The target is the MIB/HERC2 domain of the chicken E3 ubiquitin-protein ligase MIB2.

Target sequence: MDLDPYASMQVGMRVVRGVDWKWGSQDSGEGNVGTVVEIGRTGSPTTPDKTVVVQWDQGNRTNYRTGFQGAYDLLLYDNA

Starting antibody Fv: VH: EVQLVQSGAEVKKPGSSVKVSCKASGGSFADYLVSWVRQAPGQGLEWMGVILPMSGATNYAQKFQGRVTITADESTSTAYMELSSLRSEDTAVYYCARSPRFGGWFAFPYWGQGTLVTVSS VL: NFMLTQPHSVSESPGKTVTISCTRSSGSIDGSFVQWYQQRPGSAPTTVIYEANKRASGVPDRFSGSIDSSSNSASLTISGLKTEDEADYYCQSFDTSTEHFVFGGGTKLTVL

The predicted pose of the binder on its target:
Amino acid sequence: MDLDPYASMQVGMRVVRGVDWKWGSQDSGEGNVGTVVEIGRTGSPTTPDKTVVVQWDQGNRTNYRTGFQGAYDLLLYDNA
Amino acid sequence: EVQLVQSGAEVKKPGSSVKVSCKASGGSFADYLVSWVRQAPGQGLEWMGVILPMSGATNYAQKFQGRVTITADESTSTAYMELSSLRSEDTAVYYCARSPRFGGWFAFPYWGQGTLVTVSS
Amino acid sequence: NFMLTQPHSVSESPGKTVTISCTRSSGSIDGSFVQWYQQRPGSAPTTVIYEANKRASGVPDRFSGSIDSSSNSASLTISGLKTEDEADYYCQSFDTSTEHFVFGGGTKLTVL
Repeated sequence: MDLDPYASMQVGMRVVRGVDWKWGSQDSGEGNVGTVVEIGRTGSPTTPDKTVVVQWDQGNRTNYRTGFQGAYDLLLYDNA
Repeated sequence: EVQLVQSGAEVKKPGSSVKVSCKASGGSFADYLVSWVRQAPGQGLEWMGVILPMSGATNYAQKFQGRVTITADESTSTAYMELSSLRSEDTAVYYCARSPRFGGWFAFPYWGQGTLVTVSS
Repeated sequence: NFMLTQPHSVSESPGKTVTISCTRSSGSIDGSFVQWYQQRPGSAPTTVIYEANKRASGVPDRFSGSIDSSSNSASLTISGLKTEDEADYYCQSFDTSTEHFVFGGGTKLTVL
């Protein structure tokens, strides 16, 4: 059974940098939290399927992979 | 090393179309976004649109929607911009610019040399 | 799309410091990264600053970028001005709601 947590990615979800992160300090540093503000879509050149746009609490918004070509830039944030 | 070489200057009559090419070398063509940016004489930079060559997906600035068509040919690593129904106001230098797909798509690290298109009667 | 407003021109003497502003009209300046480009007459633009404050390869450390959230603006600062810095400078950002790229109107820097 394949439960893909990114299959249900939604606007409003809280995230941190993930296992395939290679974007330096775009998040303003490891451990900083952002919010998903857009879901990628077919036909978008800049935000394709299996990507999302994140607004970082300390930073700007930009696009990240949530399975695009097998890469995961983000992890879901766990407050517990 | 990424290089972008554009086609030569063109002189066009009002009402006609122009198609400018942008040949890329170095790096993967499919993994880079290609934007077109124009600059009228004495004026600023104006973004026209973007293509992702891998999928053919495009997005155009509202001002050019319906007049601009951006295409790409992976086999020749060449992007094209076609602007129709030309007016004298379309006289400008037209640049192609490339962005990485990820990690920098919001920026233009690579620019072509520019192509002057003159629209005169 | 939002607009990016720059002063039309700035001037300063060699060796001094100049700051070029870039003010965003709607939404937060923090809503997307800001880039800065230098353009000399007859030439294509070249990147000076990306991701608000990172220098492009080969750009001297006397060029710096910053963000001021309270004024909703970005700034390019050039210290130790040289005559070779005389050029047009453009800020640029990305509007994630439209997925459009946005350029500022440009600033002509004169080094006197």

Every structure and every change in binding we discuss is a prediction, not a measurement.

We begin with H:S55->L, and the predicted outcome is a gain of affinity. H: and L: mark the heavy and light chains, each numbered sequentially, while target residues carry no prefix. The serine, in CDR-H2, has no lasting partner, whereas leucine reaches P48 and F68, and covering those nonpolar rings is the likely benefit. This design becomes our reference, the best so far, on which we build.

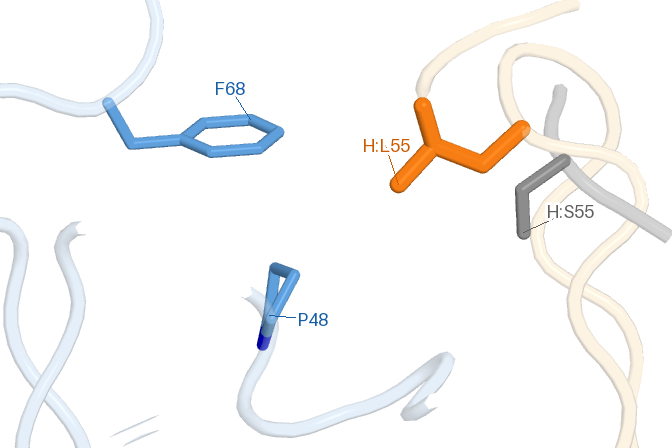
H:S55->L beside P48 and F68, with the old side chain gray, the new one orange and target residues blue. Throughout, dashed lines are the polar contacts of just the one model drawn; the text counts only contacts that most of the models share.

Next, the binder is changed by H:L33->I in CDR-H1, and modelled binding is impaired. Leucine rests against P45 and T46, but isoleucine only grazes them. Both are hydrophobic and equal in size, so shape probably matters, with the earlier branch of isoleucine fitting this target loop less well. We keep leucine.

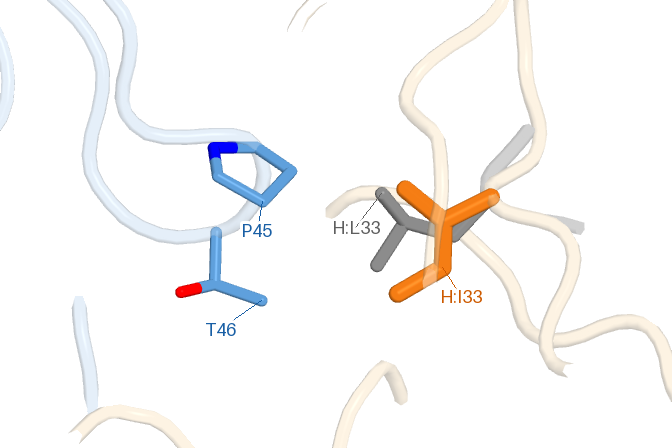
H:L33->I with target residues P45 and T46.

On the next prediction, H:M54->E would make binding weaker. This CDR-H2 methionine lies against F68 and Q69, and glutamate largely lets go of both. It seems to give up packing without finding a polar partner in return. The reference stands.

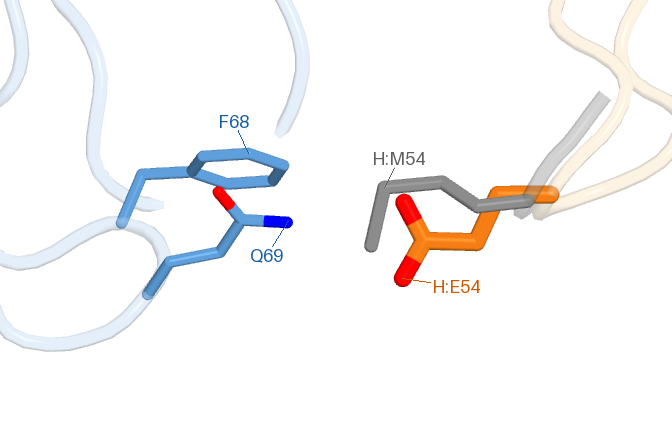
H:M54->E with target residues F68 and Q69.

Under the L:S32->D variant, in CDR-L1, interaction with the target is expected to be disfavoured. Serine hardly reaches N60 and R61, while aspartate forms a salt bridge with R61. Elsewhere, however, H:L55 leaves F68, H:F106 leaves N63, and the H:G104 backbone loses its hydrogen bond to T62. Such shifts may outweigh the new charge pair, and we set this variant aside.

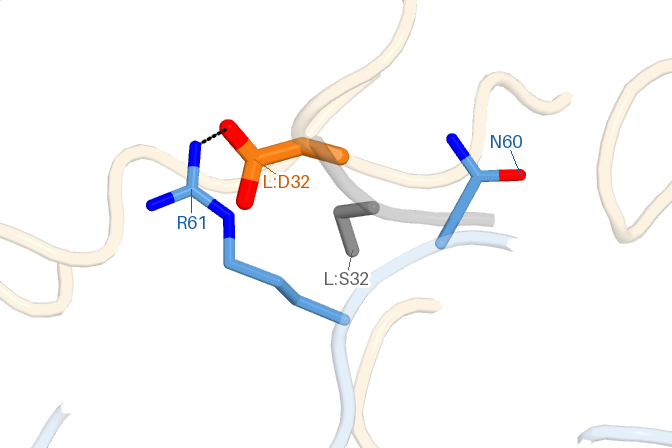
L:S32->D with target residues N60 and R61.

Now take H:A30->D, H:M54->D, H:R101->L and L:S32->D together. This form is predicted to perform better than the reference. In CDR-H3, the arginine meets only F68, whereas H:L101 sits against both T46 and F68 and makes a backbone hydrogen bond to N63. H:D54 trades methionine's packing for a hydrogen bond to Q69, which glutamate does not make. H:D30 merely brushes K22, and L:D32 brushes N60 and R61.

The leucine is a tempting explanation, but this step does not isolate it. All four changes go forward, including the light-chain aspartate that loses on its own.

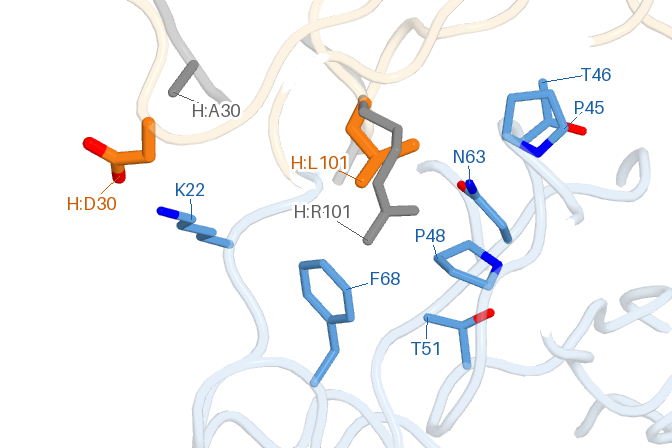
H:R101->L and H:A30->D, with target residues including K22, T46, N63 and F68.

For H:D31->Y, H:L33->E, H:A57->Q and L:F101->N, the predicted outcome is a large loss of affinity. In the reference, H:D31 hydrogen-bonds to Q69, H:L33 touches P45, H:A57 fits against G43 and P45, and L:F101 has no regular target contact. The variant cannot be placed reliably, so we have no new contacts to read. Putting a charge and a longer side chain around P45 is a plausible problem, though only a guess. None of these changes is kept.

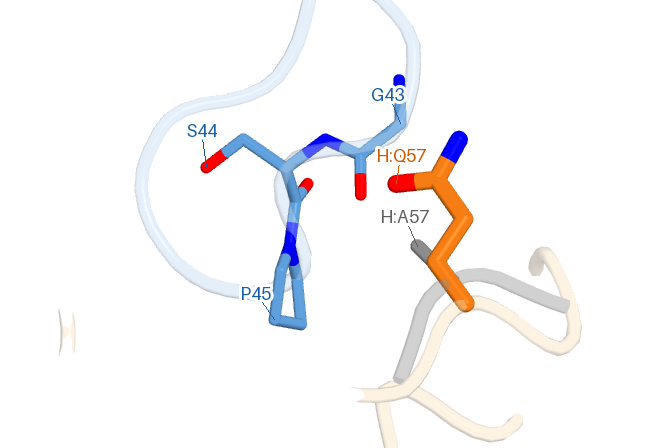
H:A57->Q with target residues G43, S44 and P45.

We change the binder by L:G31->T, and what follows is impaired binding in the model. This CDR-L1 position holds R61 through a backbone hydrogen bond. Threonine preserves that bond and adds side-chain packing on R61, while H:L101 loses touch with T46. The local contacts do not explain the setback. The reference is unchanged.

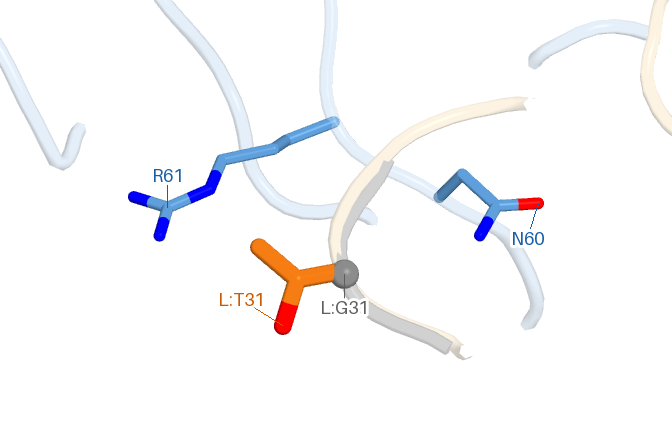
L:G31->T with target residues N60 and R61.

The calculation for H:W105->S says it would make binding stronger. The CDR-H3 tryptophan covers T46, T62 and N63 and hydrogen-bonds to the last two, while serine offers just a hydrogen bond to Q26. But look at the neighbours: H:F106 now settles against T46 and T62, and H:L33 regains T46. Perhaps the bulky ring, for all its contacts, keeps other residues from seating well. Serine joins the reference.

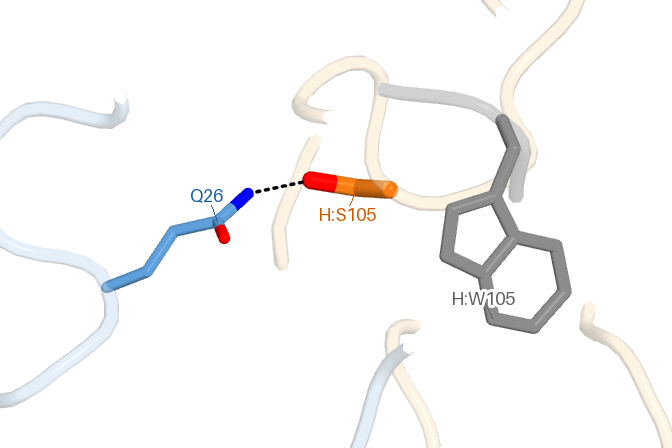
H:W105->S near target residue Q26, with the old binder laid onto the new pose.

With L:G31->T made on this new reference, interaction is predicted to be favoured. As before, threonine keeps glycine's backbone bond and leans on R61. This time L:D95 also gains a salt bridge to that arginine, and L:T96 a hydrogen bond. The two backgrounds differ only at heavy position 105, so removing the tryptophan may let the light chain close around R61. The value of a change depends on its surroundings, and here we carry threonine forward.

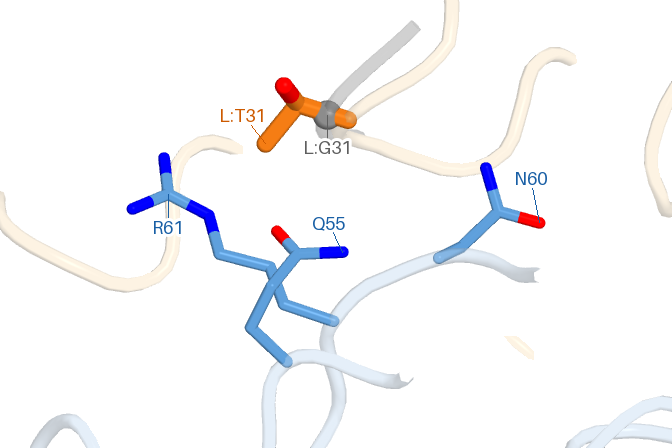
L:G31->T with target residues Q55, N60 and R61.

The L:F94->Y form, altered in CDR-L3, performs about on a par with the reference in the prediction. Either ring lies against T46. Tyrosine adds a hydrogen bond to it, but L:E99 loses its own bonds to the T46 side chain and backbone. This looks like an exchange of partners with little net profit, and we stay with phenylalanine.

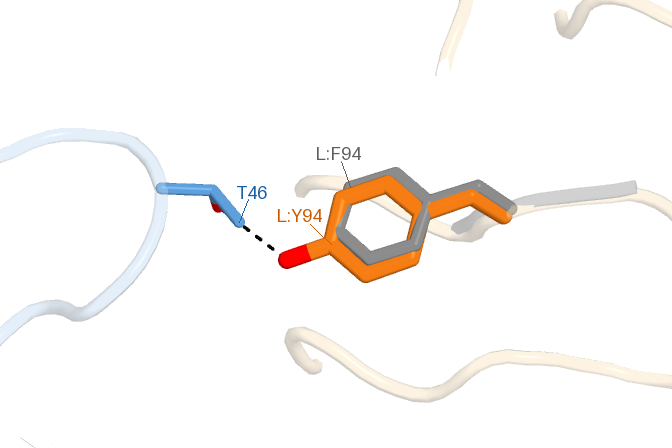
L:F94->Y with target residue T46.

Our next step combines H:D31->Y, L:D30->R, L:D32->R and L:T96->S. The computed outcome is a steep loss of affinity. The tyrosine gains contact with F68 and Q69, and L:R30 retains the backbone bond to N60. However, L:D32, which in this reference forms a salt bridge with R61, becomes an arginine bonded to N63 instead. L:T96 hydrogen-bonds to E38 and R61 and nestles against V53 and R61, whereas serine only skims E38.

A looser hold on R61, with two new positive charges nearby, could account for the result, though we cannot divide the blame. We discard the set.

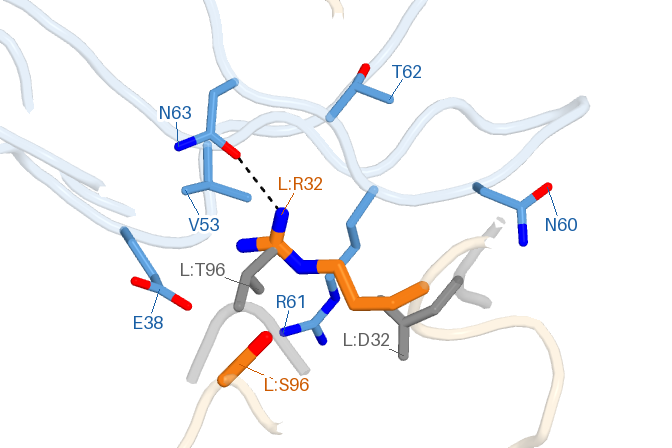
L:D32->R and L:T96->S, with target residues including E38, V53, R61 and N63.

The binder is then changed by H:L52->N, L:A52->D, L:A56->P and L:T96->S, and predicted binding is severely impaired. The asparagine stays on P45 and adds a hydrogen bond to its backbone. In CDR-L2, L:D52 finds a new hydrogen bond to N60, while position 56 stays out of contact. L:S96 keeps a bond to R61 but lacks threonine's packing and its bond to E38. Elsewhere, H:L33 and H:L101 come off T46.

The added hydrogen bonds apparently cannot pay for the lost packing. Serine at light position 96 appears in both of these large losses, which makes it a suspect, but we have not seen it alone. The reference holds.

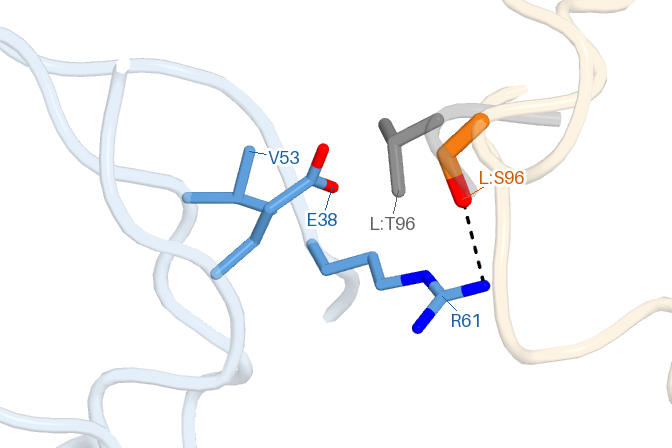
L:T96->S with target residues E38, V53 and R61.

As modelled, H:F102->W would make binding weaker. This CDR-H3 phenylalanine sits among W23, T51, N63, Y64, R65 and F68. Tryptophan keeps most of those partners and reaches P48, but it loses Y64, and the adjacent H:L101 slips off F68. The site seems better matched to the smaller ring, which we retain.

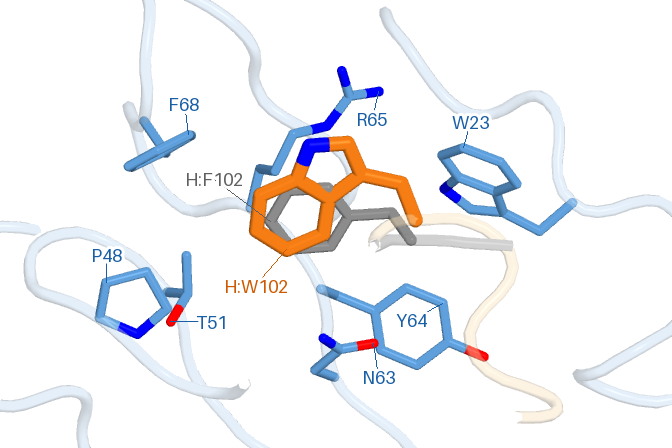
H:F102->W among target residues W23, P48, T51, N63, Y64, R65 and F68.

Under the H:F106->K variant, interaction is expected to be strongly disfavoured. The CDR-H3 ring lies against T46 and N63, while lysine supplies only a hydrogen bond to N63. L:F33 also loses Q26 and T62. A flexible, charged chain is probably a poor substitute for a flat surface that may support its neighbours too. Phenylalanine stays.

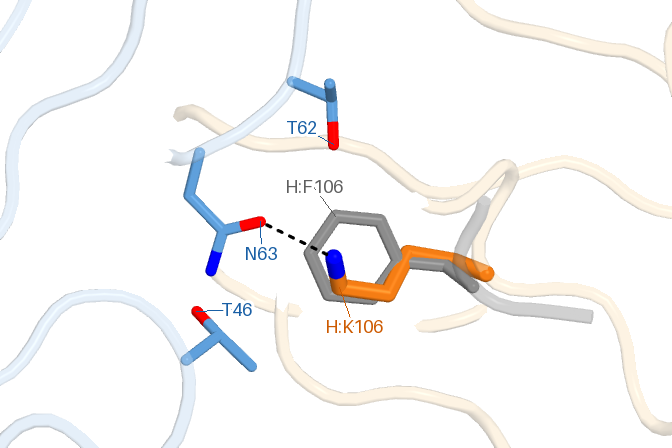
H:F106->K with target residues T46, T62 and N63.

The form carrying H:L33->I, H:A57->T, L:T96->R and L:E99->L is predicted to perform far worse than the reference. Isoleucine again scarcely meets P45 and T46, and H:T57 keeps G43 but loses P45. L:R96 still touches V53, without threonine's hydrogen bonds to E38 and R61. Leucine cannot reproduce the salt bridge from L:E99 to R41 or its hydrogen bonds to S44 and T46. Each change removes something, so any of them may contribute, and we keep none.

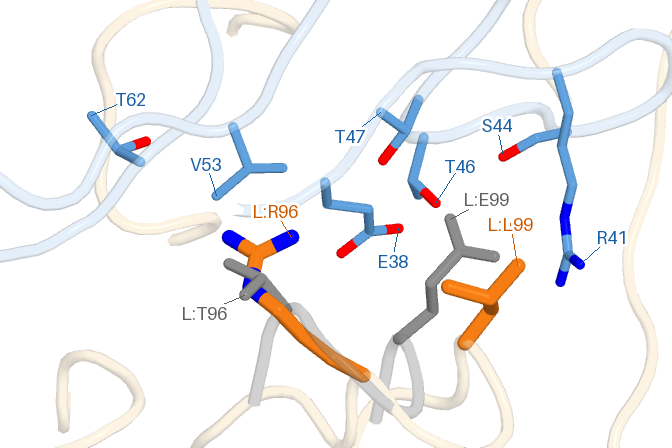
L:E99->L and L:T96->R, with target residues including E38, R41, S44, T46 and V53.

The best design overall therefore carries H:A30->D, H:M54->D, H:S55->L, H:R101->L, H:W105->S, L:G31->T and L:S32->D. Its predicted binding is far better than that of the starting antibody, and its interface is modelled with confidence.

Its sequence is: VH: EVQLVQSGAEVKKPGSSVKVSCKASGGSFDDYLVSWVRQAPGQGLEWMGVILPDLGATNYAQKFQGRVTITADESTSTAYMELSSLRSEDTAVYYCARSPLFGGSFAFPYWGQGTLVTVSS VL: NFMLTQPHSVSESPGKTVTISCTRSSGSIDTDFVQWYQQRPGSAPTTVIYEANKRASGVPDRFSGSIDSSSNSASLTISGLKTEDEADYYCQSFDTSTEHFVFGGGTKLTVL

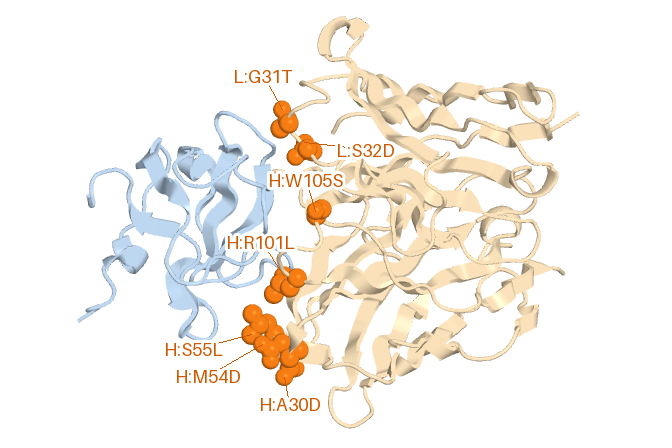
The final complex, with the target pale blue, the binder pale orange and side chains that differ from the start as orange spheres.

So what does this target want from a binder? Around P45, T46 and P48, the predictions favour well-fitted nonpolar side chains: leucine rather than isoleucine at H:33 and leucine at H:55, alongside H:V50, H:L52 and the small H:A57. In CDR-H3 they favour phenylalanine at H:102, in the site lined by W23 and F68, and at H:106, against T46 and N63. These go with a small serine at H:105 and, on less direct evidence, leucine at H:101.

From the light chain, the predictions favour polar and acidic partners for the target's arginines. L:T31, L:D32, L:D95 and L:T96 surround R61, although threonine at L:31 helps only once H:W105 is replaced, and aspartate at L:32 shows no benefit alone. L:E99 pairs with R41 and hydrogen-bonds to the loop beside it.

They argue against tryptophan at H:102 or H:105, against lysine at H:106 and, more tentatively, against positive charge near R61 or replacing L:T96. They also give us reason to distrust a new hydrogen bond or salt bridge that comes at the cost of existing packing.